# Substitutions in a minibinder against a bacterial thioesterase

A loop phenylalanine, set just ahead of two glycines at the start of a helix, is the landmark of this site on a bacterial thioesterase. Beside it runs a strand whose backbone is available for pairing, and arginines border the surface. Every structure and binding effect described here is predicted by computation, not measured.

Target sequence: MNISRFCRRLGITVHAATVTKVVLSAPLVLNINHRETVFGGSASAVAILSAWTLLHLRLDATGLPHRLVIQENTMSYDKPITDDLRAVCMFDEETIWARFITILTRKRMARIHVTAILECDGDIVGRFAGSFVALVRQST

Starting binder, 66 residues: DNNDEYLLRLEFIFKVDGKEYTKYAVHRITDEDDRSEIVDQELEKIEEEYGDIEPLKVTSKLEYLN

A model of the two together, with the target as the first chain:
Amino acid sequence: MNISRFCRRLGITVHAATVTKVVLSAPLVLNINHRETVFGGSASAVAILSAWTLLHLRLDATGLPHRLVIQENTMSYDKPITDDLRAVCMFDEETIWARFITILTRKRMARIHVTAILECDGDIVGRFAGSFVALVRQST
Amino acid sequence: DNNDEYLLRLEFIFKVDGKEYTKYAVHRITDEDDRSEIVDQELEKIEEEYGDIEPLKVTSKLEYLN
């Protein structure tokens, strides 16, 4: 995934980026549709990126050369997004993480499930759930 | 620089005037494709057919081709 190009296209700002929490924002003005809302691919893309970033930070900390892809995801839209959008991904399930790393190390491939929310004006406006696959790459 | 190919299978659930609809799309893609743009393209097609929609859910799945 070309993160730099993606962040520029959507206007993404990082508000928090740790191994337990990632918060990204995207401005309405760069992601607005004709109905003056943030919708569709842009909203889902910010949610995906928040989860991908958290997993990437955790995987980088292991030192494993990796490729991380989203295999399956669902984005649910609860309310129209009429202002700047925030995506919040939180993950602190260390037992799940440890098992994921064990499988990834032994089998060179492992799957992990992650959720995130979309916020706008202090309201939850959407929910994300995704299944990511990590693959151990040969040499870096 | 390995350009693996995937099938991107999309499912859209949305409302028009309170009635719920489901639409599907399938795209052959690589890592160079922007999935968010593909989702937006498909939503534009749905809006052309149905008019104003209330989106409820988008599901995507990747299937390796090689």
């Amino acid at each position: 995934m070309n993160i730099s190009r993606f962040c520029r296209r959507l206007g993404i700002t990082v508000h928090a980026a740790t191994v337990t929490k990632v918060v990204l924002s995207a401005p309405l003005v760069l992601n607005i549709n004709h109905r003056e809302t943030v919708f569709g691919g842009s909203a889902s893309a910010v949610a995906i990126l928040s989860a991908w970033t958290l997993l990437h930070l955790r995987l980088d900390a292991t030192g494993l050369p990796h490729r991380l892809v989203i295999q399956e995801n669902t984005m649910s839209y609860d309310k129209p997004i009429t202002d700047d959008l925030r995506a919040v991904c939180m993950f602190d399930e260390e037992t799940i993480w440890a098992r994921f790393i064990t499988i990834l190390t032994r089998k060179r491939m492992a799957r992990i499930h992650v959720t995130a929310i979309l916020e706008c004006d202090g309201d939850i406006v959407g929910r994300f759930a995704g299944s990511f696959v990590a693959l151990v790459r040969q040499s870096t | 620089d390995n350009n693996d190919e995937y099938l991107l299978r999309l499912e859209f659930i949305f409302k028009v005037d309170g009635k719920e609809y489901t639409k599907y799309a399938v795209h052959r893609i690589t890592d160079e494709d922007d999935r968010s743009e593909i989702v937006d393209q498909e939503l534009e097609k749905i809006e052309e057919e149905y008019g104003d929609i209330e989106p409820l859910k988008v599901t995507s799945k990747l299937e390796y081709l090689n």

At the start, the binder's third strand pairs with the target strand from Q71 to Y77. Its helix lies against target F39, G40 and G41, and its acidic side chains reach target R9, R35 and R67. Each variant is made from the best design so far and compared with it. All substitutions are in the binder.

## 1. D34->A + E37->G

D34->A + E37->G leaves computed binding about the same. Loop residue D34 and helix residue E37 give up their salt bridges with target R9, and binder S36 loses its hydrogen bond to it, while binder E32 meets target V69. These links to R9 appear dispensable here. The pair is not kept.

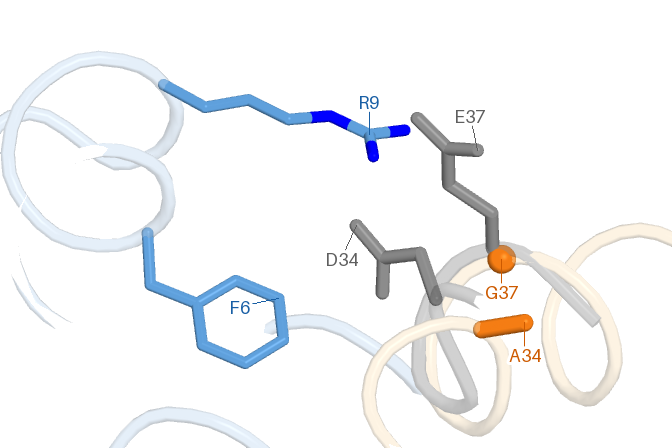
D34->A + E37->G near target F6 and R9, with old side chains gray, new ones orange and target residues blue. Throughout, dashed lines are the polar contacts of just the one model drawn; some don't hold up in repeat predictions, and the text doesn't count them.

## 2. Y6->F + L43->K

Y6->F + L43->K is predicted to diminish binding and is dropped. In the first strand, F6 lacks the hydroxyl for Y6's hydrogen bond to target R67. In the helix, L43 rests against target F39 and G40, whereas K43 finds no stable partner. Binder D4, S36 and V39 also lose contacts. A charge may suit this nonpolar patch poorly, but neither substitution is tested alone.

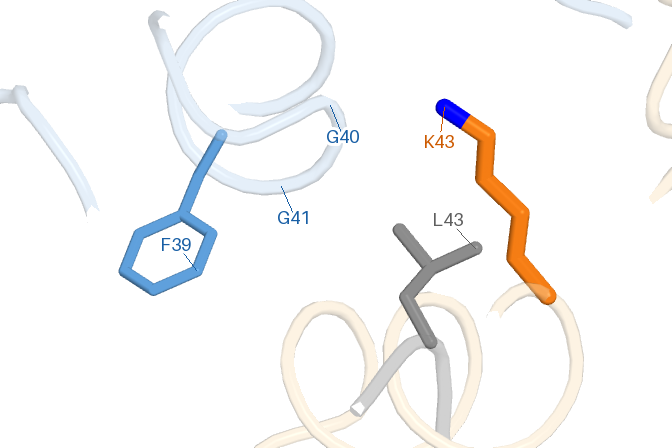
L43->K beside target F39, G40 and G41.

## 3. L56->K + S60->Q

With L56->K + S60->Q, computed binding goes up, and both are carried forward. These third-strand positions keep their backbone hydrogen bonds, 56 with target Y77 and 60 with target N73. The longer Q60 preserves serine's additional hydrogen bond to N73, lies against that residue and reaches target S44 with a new hydrogen bond. That reach may explain the gain, though it is not isolated: binder D31 and D33 also engage the target's N-terminal end, while some contacts with target R9 and F39 disappear.

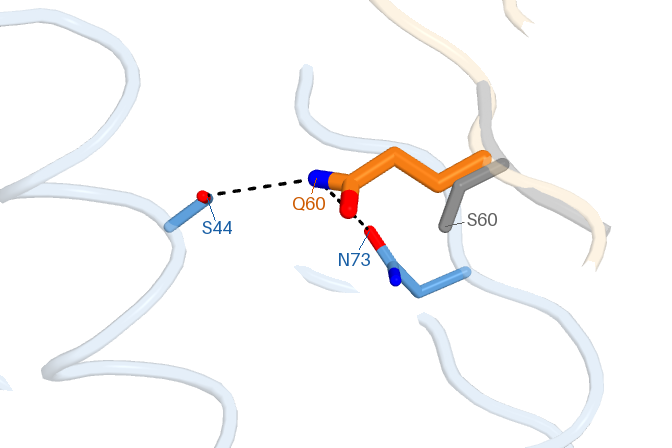
S60->Q with target S44 and N73.

## 4. V58->E

The predicted effect of V58->E is neutral, so V58 stays. Glutamate maintains the strand's backbone bond with target M75 and trades contact with target Y77 for F39. Since pairing runs through the backbone, it can plausibly survive a very different side chain.

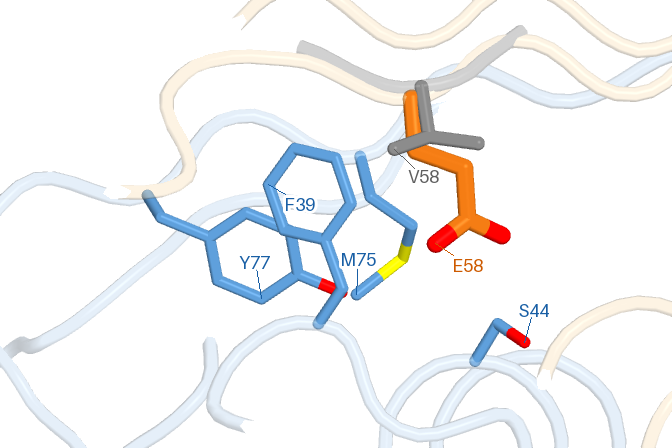
V58->E among target F39, S44, M75 and Y77.

## 5. K57->E

K57->E makes little difference to computed binding and is not adopted. Either side chain leans on target T74 from the third strand, suggesting that this contact depends little on charge.

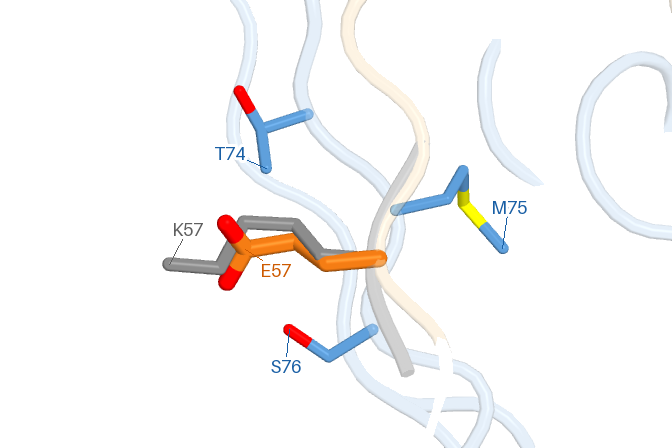
K57->E opposite target T74, M75 and S76.

## 6. P55->R

Computed binding holds steady with P55->R, which is set aside. Like proline, arginine only grazes target Y77 from the third strand. Elsewhere, binder D34 and S36 regain target R9 as D4 and Y6 release target R67, so contacts with the bordering arginines may compensate for one another.

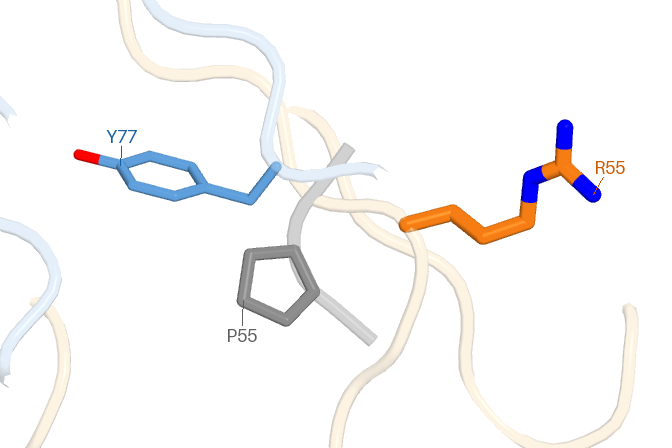
P55->R near target Y77, with the old binder overlaid on the new pose.

## 7. D52->E

D52->E is predicted to leave binding essentially unchanged, and D52 remains. The loop aspartate forms a salt bridge with target R35, which the longer glutamate scarcely contacts. This bridge seems to contribute little by itself.

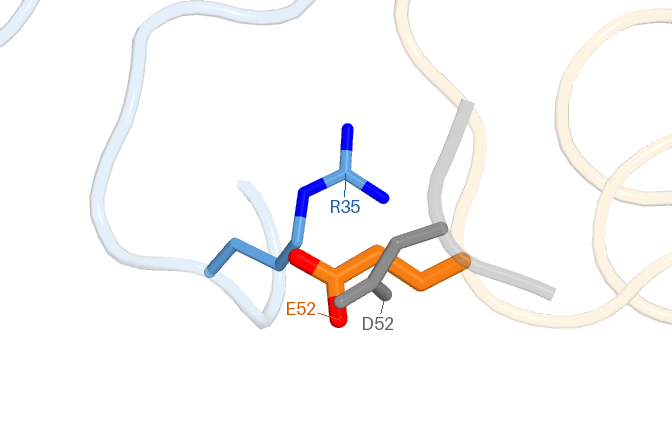
D52->E beside target R35.

## 8. V58->L

For V58->L, the predicted effect is negligible, and valine is retained. Leucine holds the backbone bond with target M75 but loses valine's contact with target Y77. Extra nonpolar bulk apparently finds nothing useful to fill.

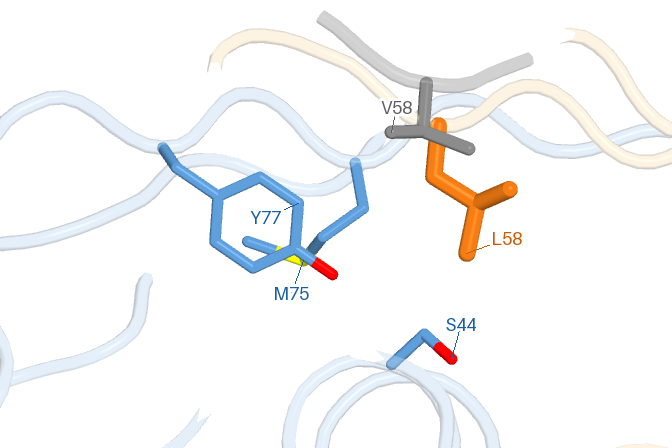
V58->L with target S44, M75 and Y77.

## 9. E47->D + K61->T

E47->D + K61->T keeps computed binding level and is not taken forward. In the helix, D47 turns a simple contact with target R35 into a salt bridge. In the strand, K61 lies against target E72, whereas the shorter T61 only brushes Q71 and E72. A gain and a loss may cancel, or both may be unimportant.

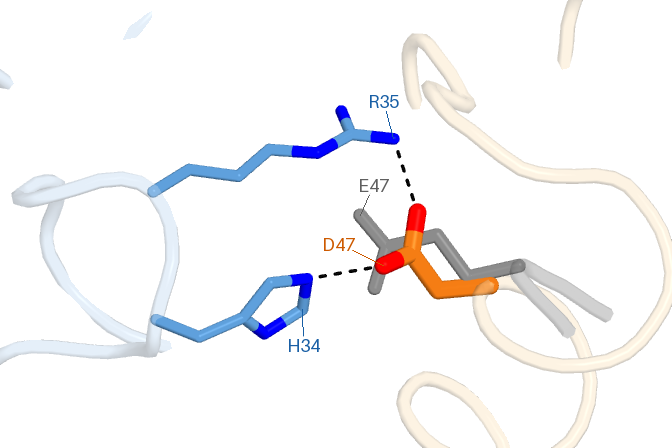
E47->D near target H34 and R35.

## 10. L62->Y

L62->Y is predicted to boost binding and joins the best design so far. Leucine contacts only target Q71. Tyrosine keeps the backbone bond there, spreads across target I70, Q71 and E72, and hydrogen-bonds to target N73. A broad ring with a polar tip probably suits this partly polar stretch of strand. Peripheral contacts shift too, with the binder regaining links to target R9 and losing those from D4 and Y6 to target R67.

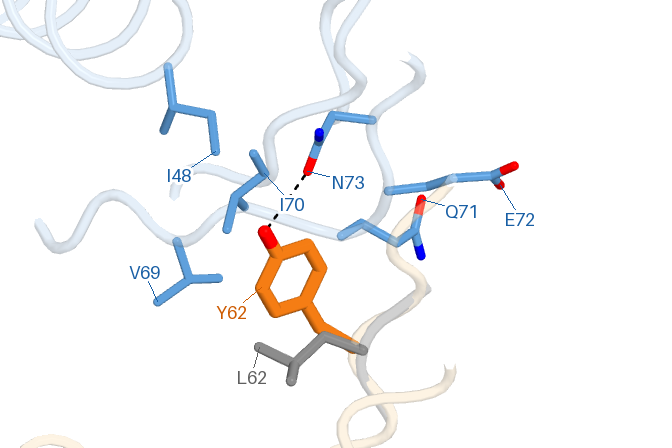
L62->Y among target I48, V69, I70, Q71, E72 and N73.

## 11. D40->N

After D40->N, computed binding is much as before, so D40 stays. This helix aspartate hydrogen-bonds to the backbone of target G40, G41 and S42, where a target helix begins. Asparagine still contacts target F39 and bonds to G41 and S42, which suggests that hydrogen bonding can serve here without a charge.

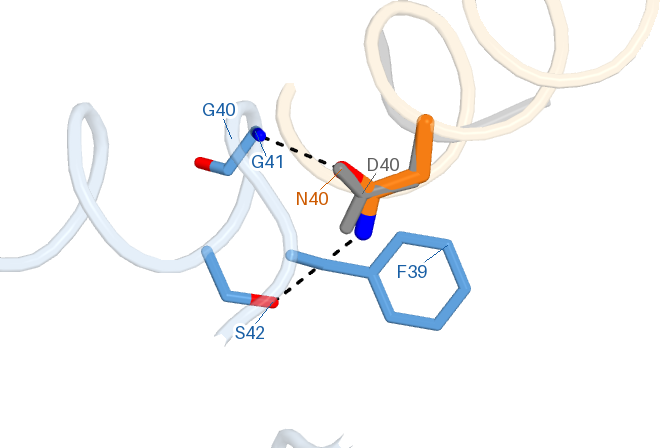
D40->N against target F39, G40, G41 and S42.

## 12. P55->L

P55->L has no appreciable predicted effect and is not kept. Leucine settles against target Y77, which proline hardly reaches. Although a nonpolar side chain suits an aromatic ring, the added contact seems insufficient alone.

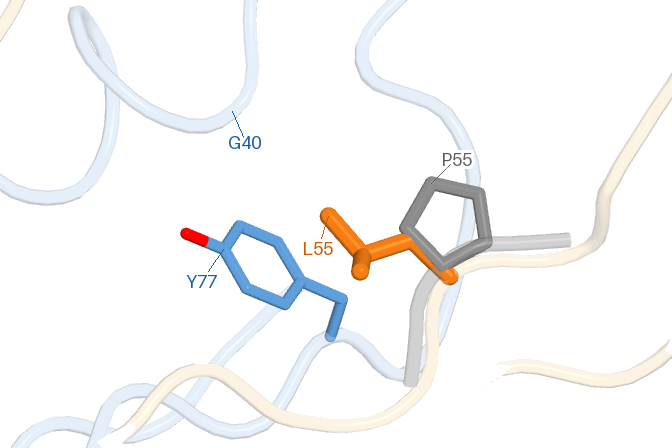
P55->L with target G40 and Y77.

## 13. D4->N

D4->N neither raises nor lowers computed binding noticeably, and the best design so far stands. Loop residue D4 has no lasting target contact at this stage, and N4 only skims target R67 and V69, so little changes at the interface.

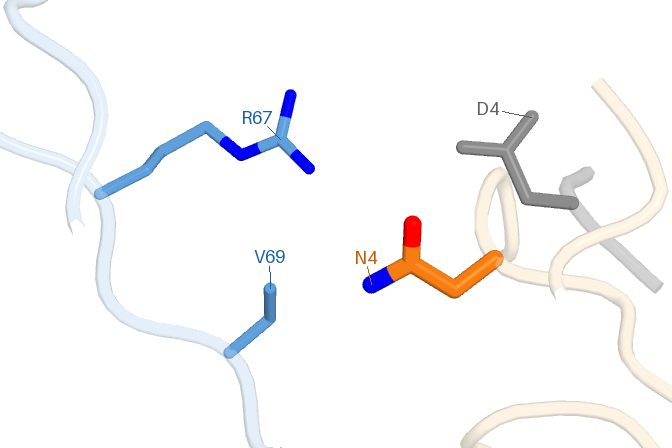
D4->N near target R67 and V69.

## 14. E37->W + E44->R + D52->E

The predicted effect of E37->W + E44->R + D52->E is neutral, and the set is dropped. All three positions disengage: helix residue 37 from a faint contact with target R9, helix residue 44 from target F39, and loop residue 52 from its salt bridge with target R35. These contacts look expendable, though a restored bridge from binder D4 to target R67 may offset their loss.

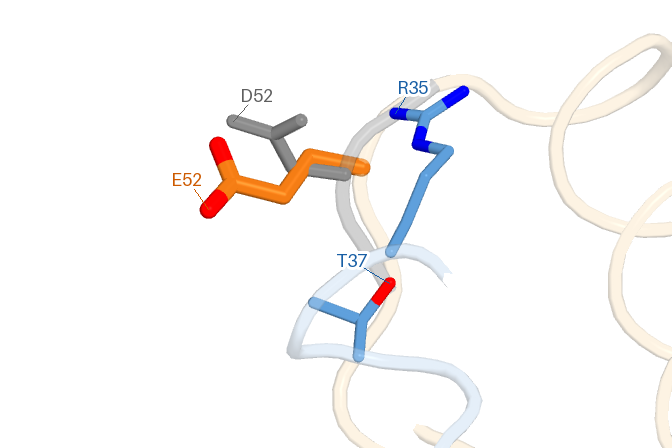
D52->E beside target R35 and T37.

## 15. K56->W

Computed binding goes down with K56->W, so lysine is retained. Tryptophan preserves the backbone bond with target Y77 and adds contact with target G40 and Y77, while binder K57, V58 and T59 change their contacts along the target strand. The bulky ring may disturb how the strands fit, but the contacts do not clearly explain the loss.

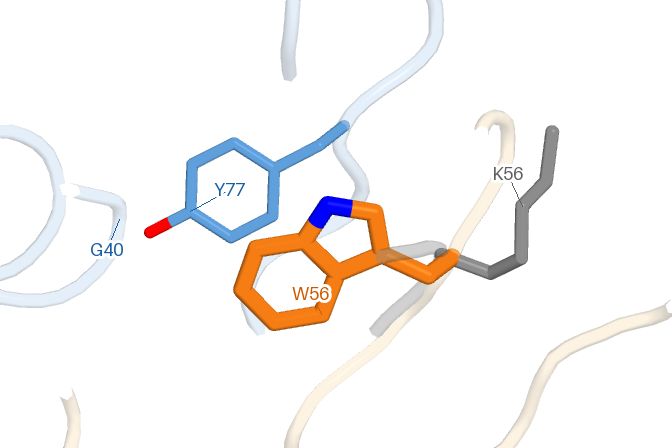
K56->W against target G40 and Y77.

## 16. D34->N + Y64->D

For D34->N + Y64->D, the predicted effect is negative, and neither is kept. N34 still touches target R9 but cannot form a salt bridge. In the third strand, Y64 covers target V69 and hydrogen-bonds to the backbone of target I70, whereas D64 does neither. Losing tyrosine is the likelier cause, since variant 1 tolerates removal of the D34 bridge, though in a different background.

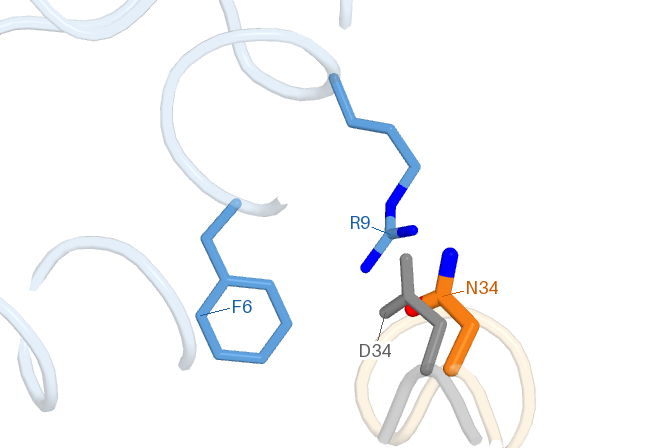
D34->N near target F6 and R9.

## 17. D4->N + P55->L + V58->E

D4->N + P55->L + V58->E is predicted to boost binding, and all three are carried forward. N4 hydrogen-bonds to target R67, and L55 rests on target Y77. E58 gives up valine's contact with Y77 while staying paired with target M75. Each substitution is neutral alone, V58->E in an earlier background, so the benefit seems to depend on context. L55 may take over at Y77 as position 58 withdraws, but no single change can be credited.

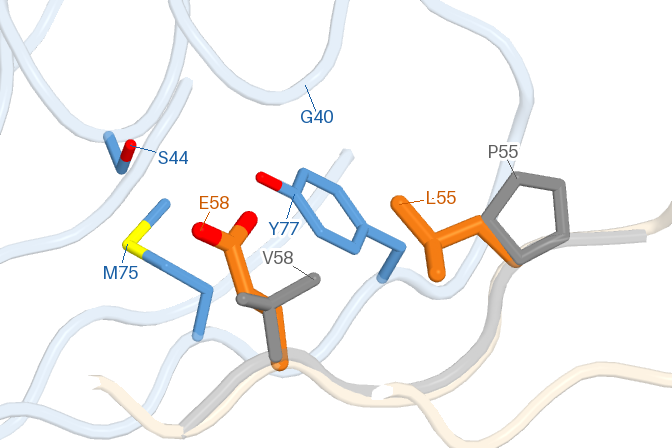
V58->E + P55->L with target G40, S44, M75 and Y77.

## 18. L55->I + E58->D + K61->N

With L55->I + E58->D + K61->N, computed binding hardly moves, and the variant is set aside. I55 maintains contact with target Y77. D58 keeps its backbone pairing, nestles against target M75 and hydrogen-bonds to Y77, while N61 largely loses lysine's contact with target E72. The gains may simply balance that loss.

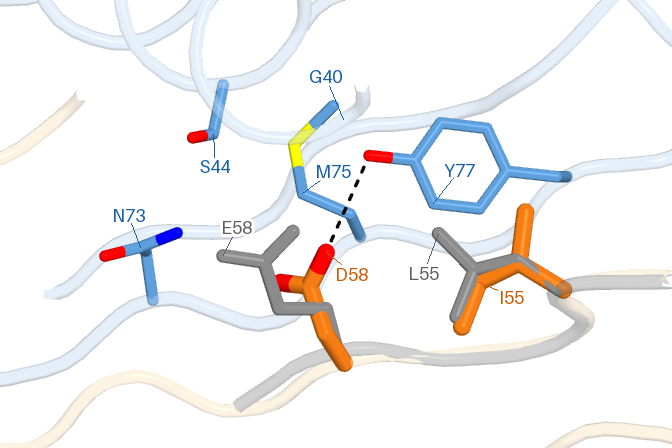
E58->D + L55->I among target G40, S44, N73, M75 and Y77.

## 19. E20->Q + E47->S

E20->Q + E47->S is predicted to leave binding about where it is and is not adopted. Position 20, in the second strand, has no stable target contact either way. In the helix, the short S47 loses glutamate's hydrogen bond to target H34 and salt bridge with target R35, again suggesting that this end of the target loop contributes little.

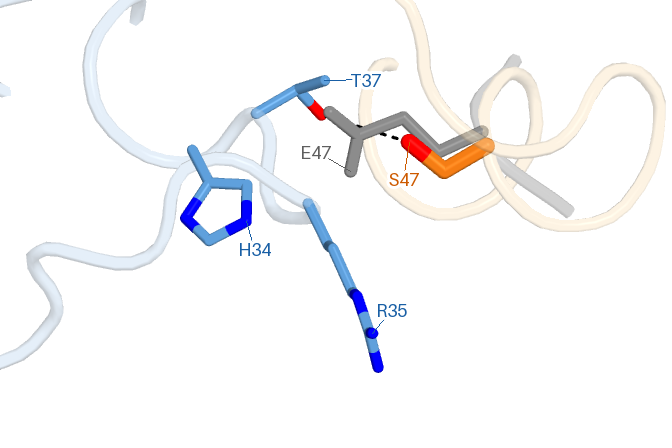
E47->S near target H34, R35 and T37.

## The final design

Variant 17 is the best overall, with predicted binding far better than that of the starting design. It carries D4->N + P55->L + L56->K + V58->E + S60->Q + L62->Y.

Final sequence: DNNNEYLLRLEFIFKVDGKEYTKYAVHRITDEDDRSEIVDQELEKIEEEYGDIELKKETQKYEYLN

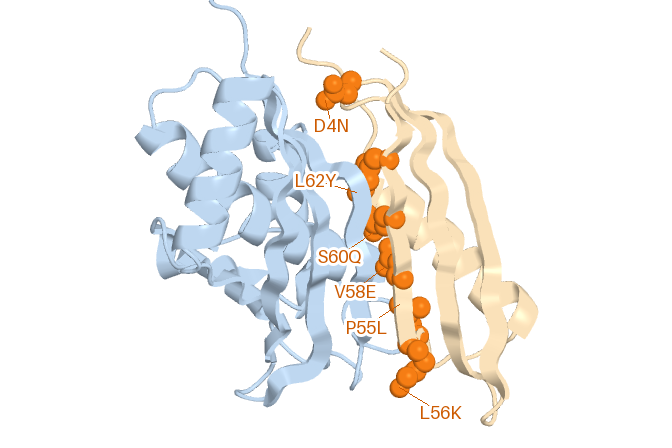
The whole final complex, with the target pale blue, the binder pale orange and side chains that differ from the start as orange spheres.

## What this target wants from a binder

The predictions favor a binder strand whose positions 56, 58, 60 and 62 pair through the backbone with target Y77, M75, N73 and Q71. Along it, they favor side chains that combine surface contact with hydrogen bonding. The clearest case is tyrosine at 62. Glutamine at 60, reaching target S44, and tyrosine at 64, over target V69 and I70, are supported only by combined substitutions. Leucine or isoleucine at 55 covers target Y77, and the best design pairs L55 with binder N4 and E58. Position 58 tolerates both nonpolar and acidic side chains, and 57 accepts either charge.

Against target F39 to S42, the modelled helix uses a hydrogen-bonding aspartate or asparagine at 40 and a nonpolar leucine at 43. Individual salt bridges to target R9, R35 and R67 can be lost with little predicted cost.

The predictions argue against tryptophan at binder position 56, despite its added contacts. Less certainly, because each comes with a second substitution, they also argue against lysine at 43 and aspartate at 64.